# Reshaping an antibody interface on a bacterial monooxygenase

The target is an antibiotic biosynthesis monooxygenase from Alphaproteobacteria. Its site combines a largely hydrophobic helical surface with a neighboring strand and loops.

Target sequence: MIIVTGSVTAKPGSFEALLEASLAHVHRSRTEDGCISHAVRIDSEDPMKLVFFEEWRDMAALQAHFTTPGIAELLAAFREHSCASEKITAYEATKLPPLG

The binder is an antibody Fv, starting from: VH: QVQLQQSGPRLVRPSQTLSLTCAISGDSVTDSFKFWSWIRQSPSRGLEWLGRTDDFEGWLDDYAVSVKSRITVNPDTSRNQFTLQLNSVTPEDTALYYCARLDLSEKNLKFKGMYWGQGTLVTVSS VL: QSALTQPASVSGSPGQSITISCTGTSSDVGNLNHLSWYQQHPDKAPKVLLYEVSKRPSGVSSRFSGSKSGNTASLTISGLQAEDQADYHCSSLIMLARLVFGGGTKLTVL

All structures and binding outcomes here are predictions from modeled interfaces, not measurements. Numbering is sequential along each chain. Binder residues are marked VH or VL, and unmarked residues belong to the target.

## VH p.Phe33Ile/p.Phe56Arg

As a result of VH p.Phe33Ile/p.Phe56Arg, much predicted affinity is lost. Both original rings rest against Leu75 and Arg79, and VH Phe33 also covers Ala72 and Ala76. The variant cannot be placed reliably, perhaps because it loses packing while bringing a positive charge near Arg79.

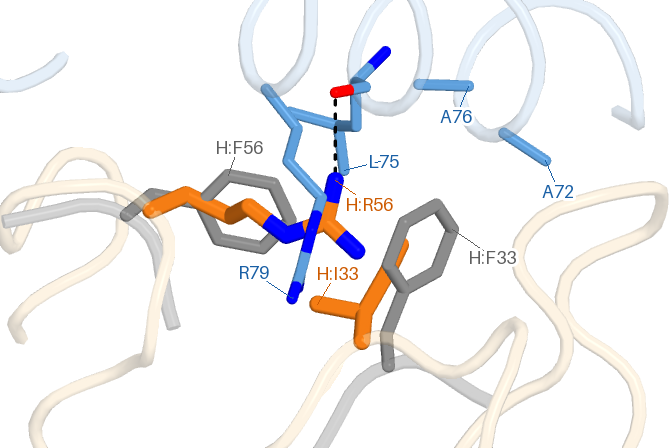
VH p.Phe33Ile/p.Phe56Arg beside Ala72, Leu75, Ala76 and Arg79, with old side chains gray, new ones orange and target residues blue. Throughout, dashed lines are the polar contacts of just the one model drawn; the text counts only contacts that most of the models share.

## VH p.Leu109Thr / VL p.Leu32Val/p.Met95Leu

With VH p.Leu109Thr / VL p.Leu32Val/p.Met95Leu, modeled binding drops sharply. Originally, VH Leu109 meets Ile71 and Ala72, VL Leu32 meets Gln63, and VL Met95 lies across Met59, Leu62, Gln63 and Phe66. No dependable pose emerges to show which change matters.

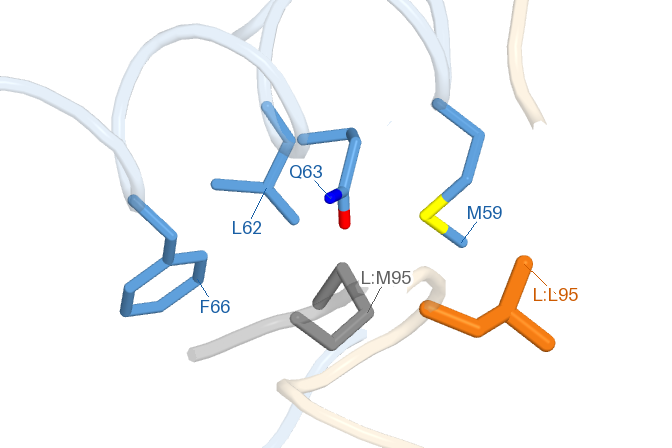
VL p.Met95Leu, overlaid on the earlier pose, near Met59, Leu62, Gln63 and Phe66.

## VH p.Phe56Gly/p.Trp59Val

Following VH p.Phe56Gly/p.Trp59Val, predicted binding is about unchanged, so the starting design stays. Glycine gives up the packing on Leu75 and Arg79. Valine keeps tryptophan's contacts with Phe78, Ser85 and Ile88 and adds a backbone hydrogen bond to Ile88, while VH Glu57 reaches Cys83 and Ser85. These gains may offset the missing ring.

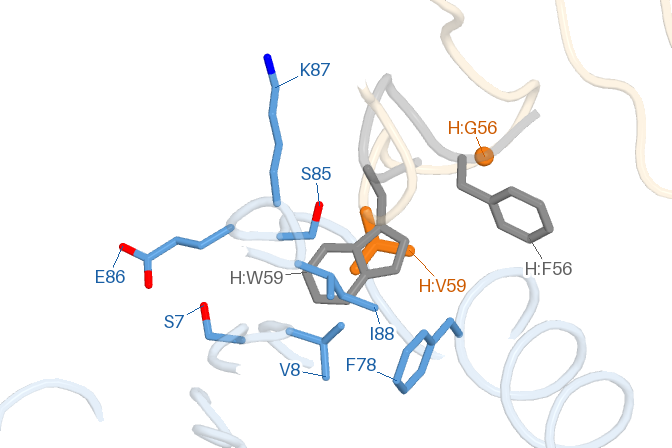
VH p.Phe56Gly/p.Trp59Val with Phe78, Ser85 and Ile88.

## VH p.Trp59Leu / VL p.Met95Phe

VH p.Trp59Leu / VL p.Met95Phe appears beneficial to predicted binding and becomes the best design so far. Leucine trades Glu86 and Lys87 for Val8, and forms backbone hydrogen bonds with Ser85 and Ile88. VH Glu57 again engages the strand, suggesting that removing tryptophan's bulk lets the loop settle there. VL Phe95 covers the same patch as methionine, and neither substitution can be credited alone.

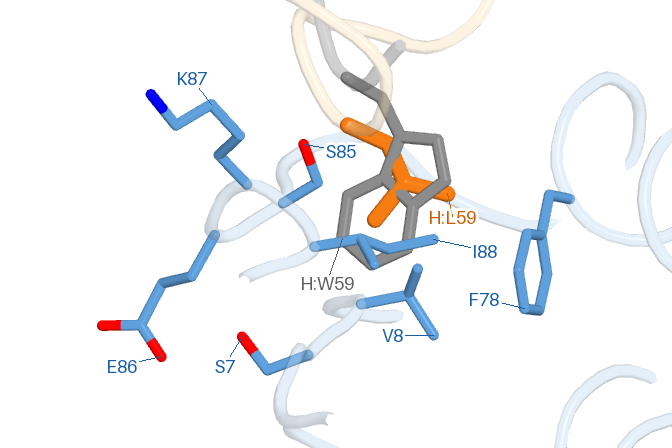
VH p.Trp59Leu among Val8, Phe78, Ser85 and Ile88.

## VL p.Phe95Asn

For this binder, VL p.Phe95Asn helps predicted binding and is kept. The ring's packing on Met59, Leu62, Gln63 and Phe66 gives way to a hydrogen bond with Gln63. Amides pair readily, which may explain the gain.

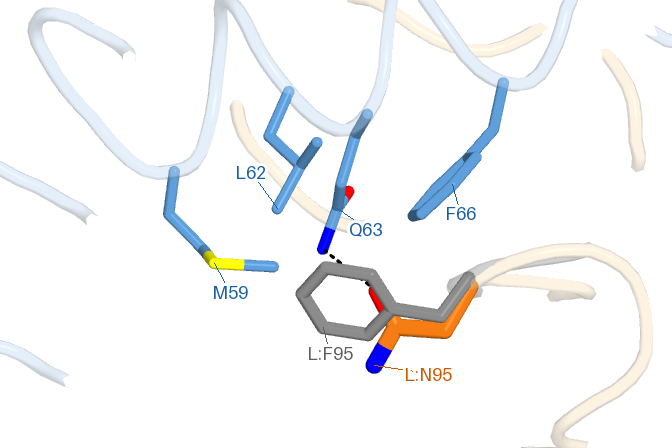
VL p.Phe95Asn facing Met59, Leu62, Gln63 and Phe66.

## VH p.Phe56Trp

As a result of VH p.Phe56Trp, computed affinity falls steeply. Tryptophan adds Phe78 packing and a hydrogen bond to the Leu75 backbone. However, this position and VH Glu57 both lose their backbone bonds to Ser85, and the latter leaves Cys83 and Ala84. The larger ring may pry the loop off the strand.

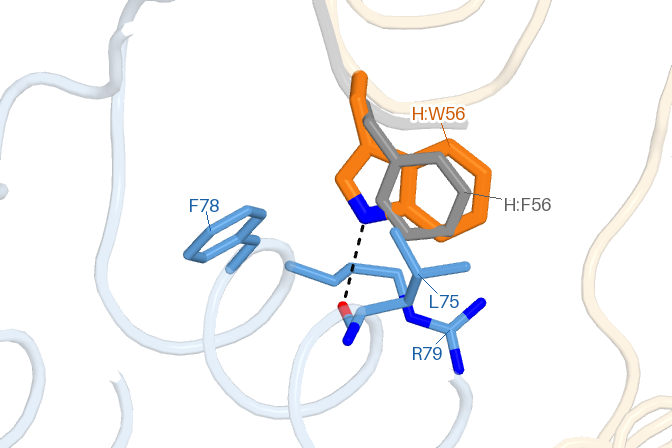
VH p.Phe56Trp against Leu75, Phe78 and Arg79.

## VH p.Glu106Gln

With VH p.Glu106Gln, binding drops heavily in the model. Neutral glutamine loses the salt bridge to Arg79 and only grazes it and Ala72. VH Glu57 also loses Cys83, and VL Asn95 its bond to Gln63, so the cost may reflect a wider disturbance than the missing charge.

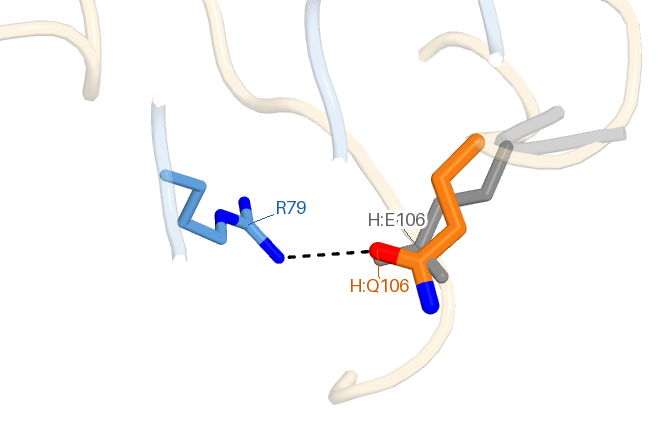
VH p.Glu106Gln next to Arg79.

## VL p.Leu96Ile

Following VL p.Leu96Ile, the complex shows essentially unchanged predicted binding, and leucine stays. Glancing contact with Phe66 and Ile71 becomes firmer packing on Phe66 alone, apparently an even trade between similar side chains.

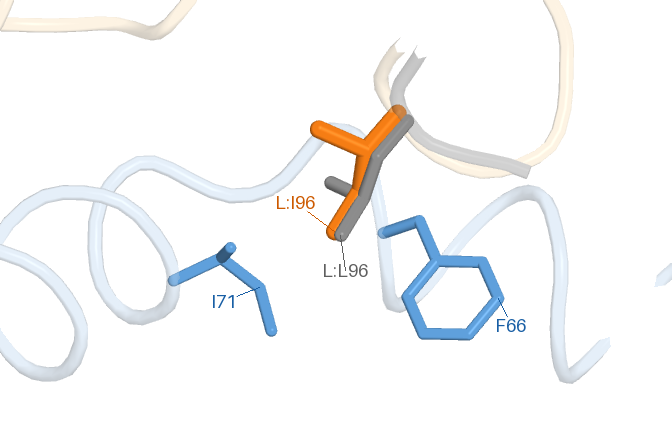
VL p.Leu96Ile near Phe66 and Ile71.

## VH p.Phe56Ser/p.Leu60Tyr

VH p.Phe56Ser/p.Leu60Tyr appears highly detrimental to modeled binding. Serine removes the ring from Leu75 and Arg79, while tyrosine adds bulk where leucine fits against Leu75 and Ile88. Crowding is plausible, but there is no trustworthy pose to confirm it.

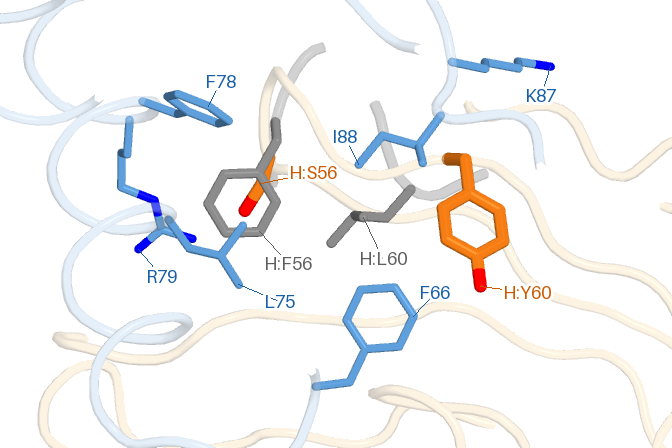
VH p.Phe56Ser/p.Leu60Tyr with Leu75, Arg79 and Ile88.

## VH p.Phe33Gln / VL p.Ser27Tyr

For this binder, VH p.Phe33Gln / VL p.Ser27Tyr severely hinders predicted binding. VH Phe33 spans Ala72, Leu75, Ala76 and Arg79, whereas VL Ser27 merely brushes Gln63. Putting a polar amide on that hydrophobic helix face seems the likelier problem, though the variant's placement is uncertain.

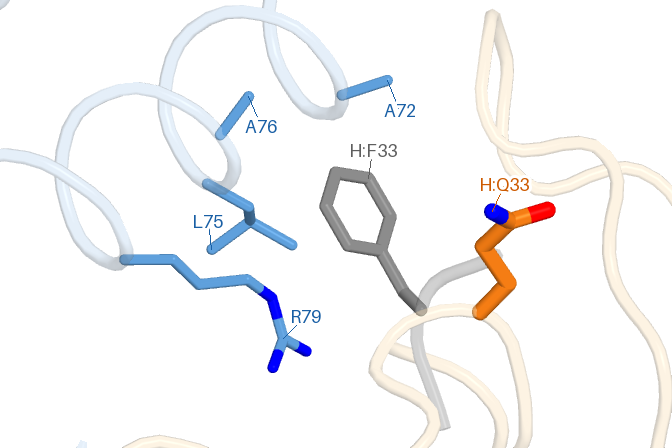
VH p.Phe33Gln beside Ala72, Leu75, Ala76 and Arg79.

## VH p.Phe33Tyr/p.Glu57Ser

As a result of VH p.Phe33Tyr/p.Glu57Ser, expected affinity is greatly reduced. Tyrosine hydrogen-bonds to the Ala72 and Ala76 backbones instead of packing on them. Serine keeps Ala84 and Ser85 but loses Cys83, and Leu75 exchanges VH Leu60 for VH Leu109. The new polar bonds seemingly cannot repay the disrupted packing.

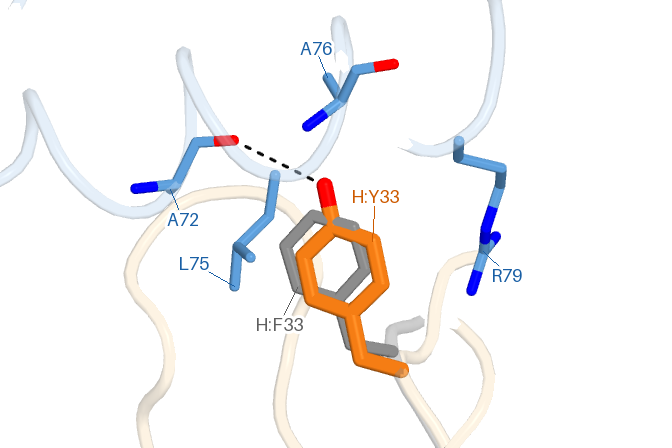
VH p.Phe33Tyr along Ala72, Leu75, Ala76 and Arg79.

## VH p.Leu60Val / VL p.Leu96Ile

With VH p.Leu60Val / VL p.Leu96Ile, modeled binding plunges. Valine retains Ile88 but misses Leu75, while isoleucine meets Phe66. The binder shifts, taking VH Phe33 off Ala72 and Leu75 and breaking the backbone bond between VH Ser32 and Arg79. Since the isoleucine is neutral alone, the shorter valine is the likely cause.

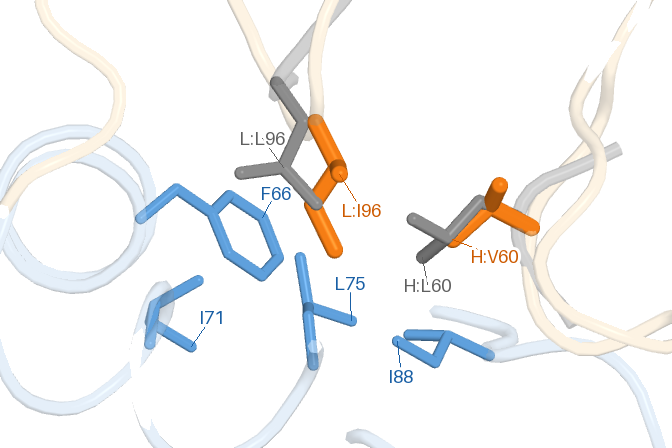
VH p.Leu60Val / VL p.Leu96Ile with Phe66, Ile71, Leu75 and Ile88.

## VL p.Ser27His/p.Asn95Ser

Following VL p.Ser27His/p.Asn95Ser, the complex shows impaired predicted binding. Histidine only skims Ala60 and Gln63. VL Ser95 loses asparagine's hydrogen bond to Gln63, perhaps for lack of reach.

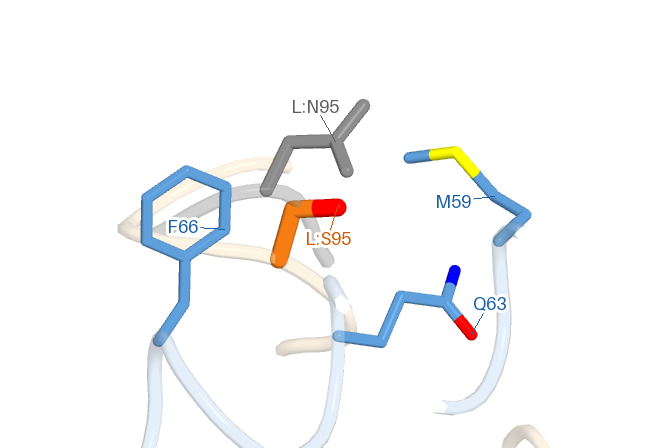
VL p.Asn95Ser near Met59, Gln63 and Phe66.

## VL p.Ile94Leu/p.Asn95Glu/p.Leu96Asp

VL p.Ile94Leu/p.Asn95Glu/p.Leu96Asp appears very damaging to computed binding. Beforehand, this loop hydrogen-bonds to Gln63 and lightly contacts Phe66 and Ile71. Afterward, no convincing pose is found, possibly because adjacent carboxylates are costly to bury against a hydrophobic surface.

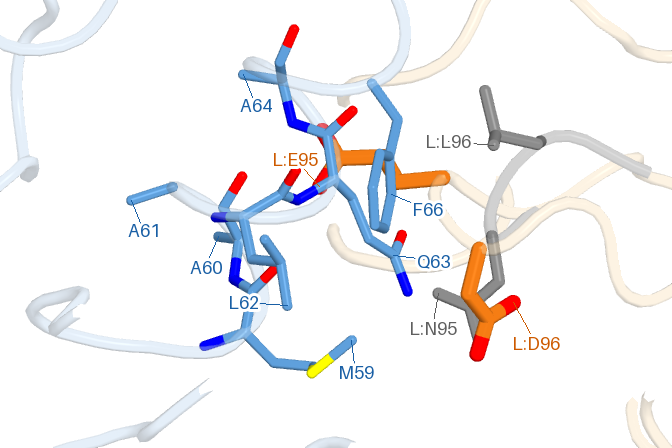
VL p.Asn95Glu/p.Leu96Asp, overlaid on the earlier pose, beside Met59, Leu62, Gln63 and Phe66.

## VH p.Phe56Ser/p.Glu57Leu/p.Leu109Trp

For this binder, VH p.Phe56Ser/p.Glu57Leu/p.Leu109Trp strongly hinders predicted binding. Leucine adds contact with Ser82, and tryptophan with Leu75. Serine, however, surrenders the packing on Leu75 and Arg79 and the bond to Ser85, and VH Leu59 leaves Val8. Those losses may outweigh the additions.

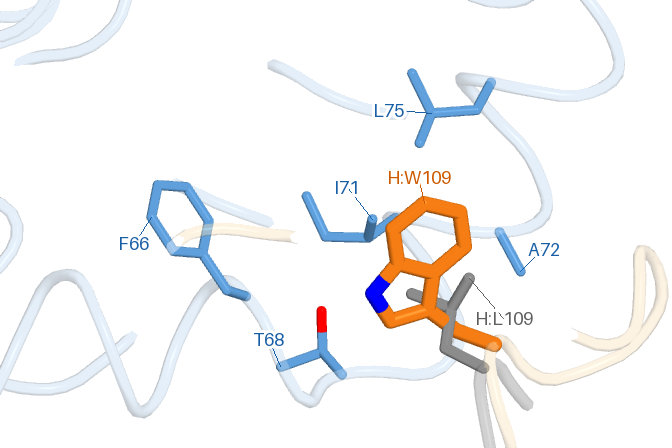
VH p.Leu109Trp against Ile71, Ala72 and Leu75.

## VH p.Ser32Val/p.Glu57Leu / VL p.Asn95Phe

As a result of VH p.Ser32Val/p.Glu57Leu / VL p.Asn95Phe, predicted affinity is gained, and all three enter the best design so far. VH Val32 preserves the backbone bond to Arg79, and VH Leu57 preserves the contacts with Cys83, Ala84 and Ser85. VL Phe95 regains its helical patch, now with a backbone hydrogen bond to Gln63. Asparagine beat phenylalanine in the direct comparison, so the gain may depend on the VH substitutions, though their contacts do not explain it.

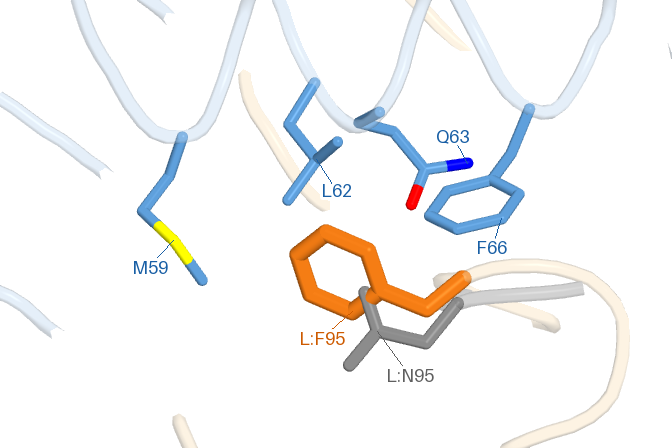
VL p.Asn95Phe facing Met59, Leu62, Gln63 and Phe66.

## VH p.Glu106Ala / VL p.Leu93Ser

With VH p.Glu106Ala / VL p.Leu93Ser, modeled binding rises, and both are kept. Alanine gives up the Arg79 salt bridge, while serine, like leucine before it, scarcely reaches Gln63. VL Ile94 now packs against Gln63, and VH Phe56 loses its bond to Ser85. The contacts offer no clear explanation, but this salt bridge is evidently dispensable here.

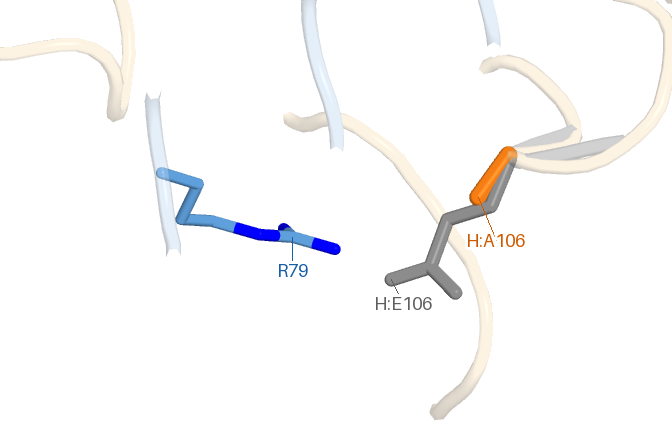
VH p.Glu106Ala next to Arg79.

## The resulting design

The best design overall carries VH p.Ser32Val/p.Glu57Leu/p.Trp59Leu/p.Glu106Ala and VL p.Leu93Ser/p.Met95Phe. It is predicted to bind far better than the start, through a confidently modeled interface.

Final sequence: VH: QVQLQQSGPRLVRPSQTLSLTCAISGDSVTDVFKFWSWIRQSPSRGLEWLGRTDDFLGLLDDYAVSVKSRITVNPDTSRNQFTLQLNSVTPEDTALYYCARLDLSAKNLKFKGMYWGQGTLVTVSS VL: QSALTQPASVSGSPGQSITISCTGTSSDVGNLNHLSWYQQHPDKAPKVLLYEVSKRPSGVSSRFSGSKSGNTASLTISGLQAEDQADYHCSSSIFLARLVFGGGTKLTVL

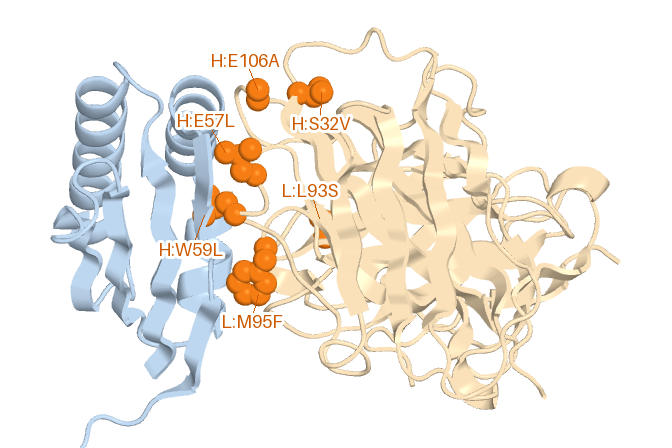
The final complex, with the target pale blue, the binder pale orange and side chains that differ from the start as orange spheres.

## What this target wants from a binder

The predictions favor hydrophobic cover around Leu75, supplied by VH Phe33, VH Phe56 and VH Leu60, with VH Leu109 on Ile71 and Ala72. Arg79 retains a backbone bond with VH Val32 and a salt bridge with VH Asp55, whose importance is untested.

Along the strand, they favor backbone hydrogen bonds to Ser85 and Ile88, with medium aliphatic side chains such as VH Leu57 and VH Leu59, although both arrive alongside other substitutions. Near Gln63, VL position 95 can use either a hydrogen-bonding asparagine or a phenylalanine that spreads across the helix.

The clearest things to avoid are tryptophan at VH position 56 and glutamine at VH position 106, where alanine is accepted. Combined substitutions also argue against replacing VH Phe33, resizing VH Leu60 or putting acids at VL positions 95 and 96. In these models, a new contact rarely pays when it displaces its neighbors.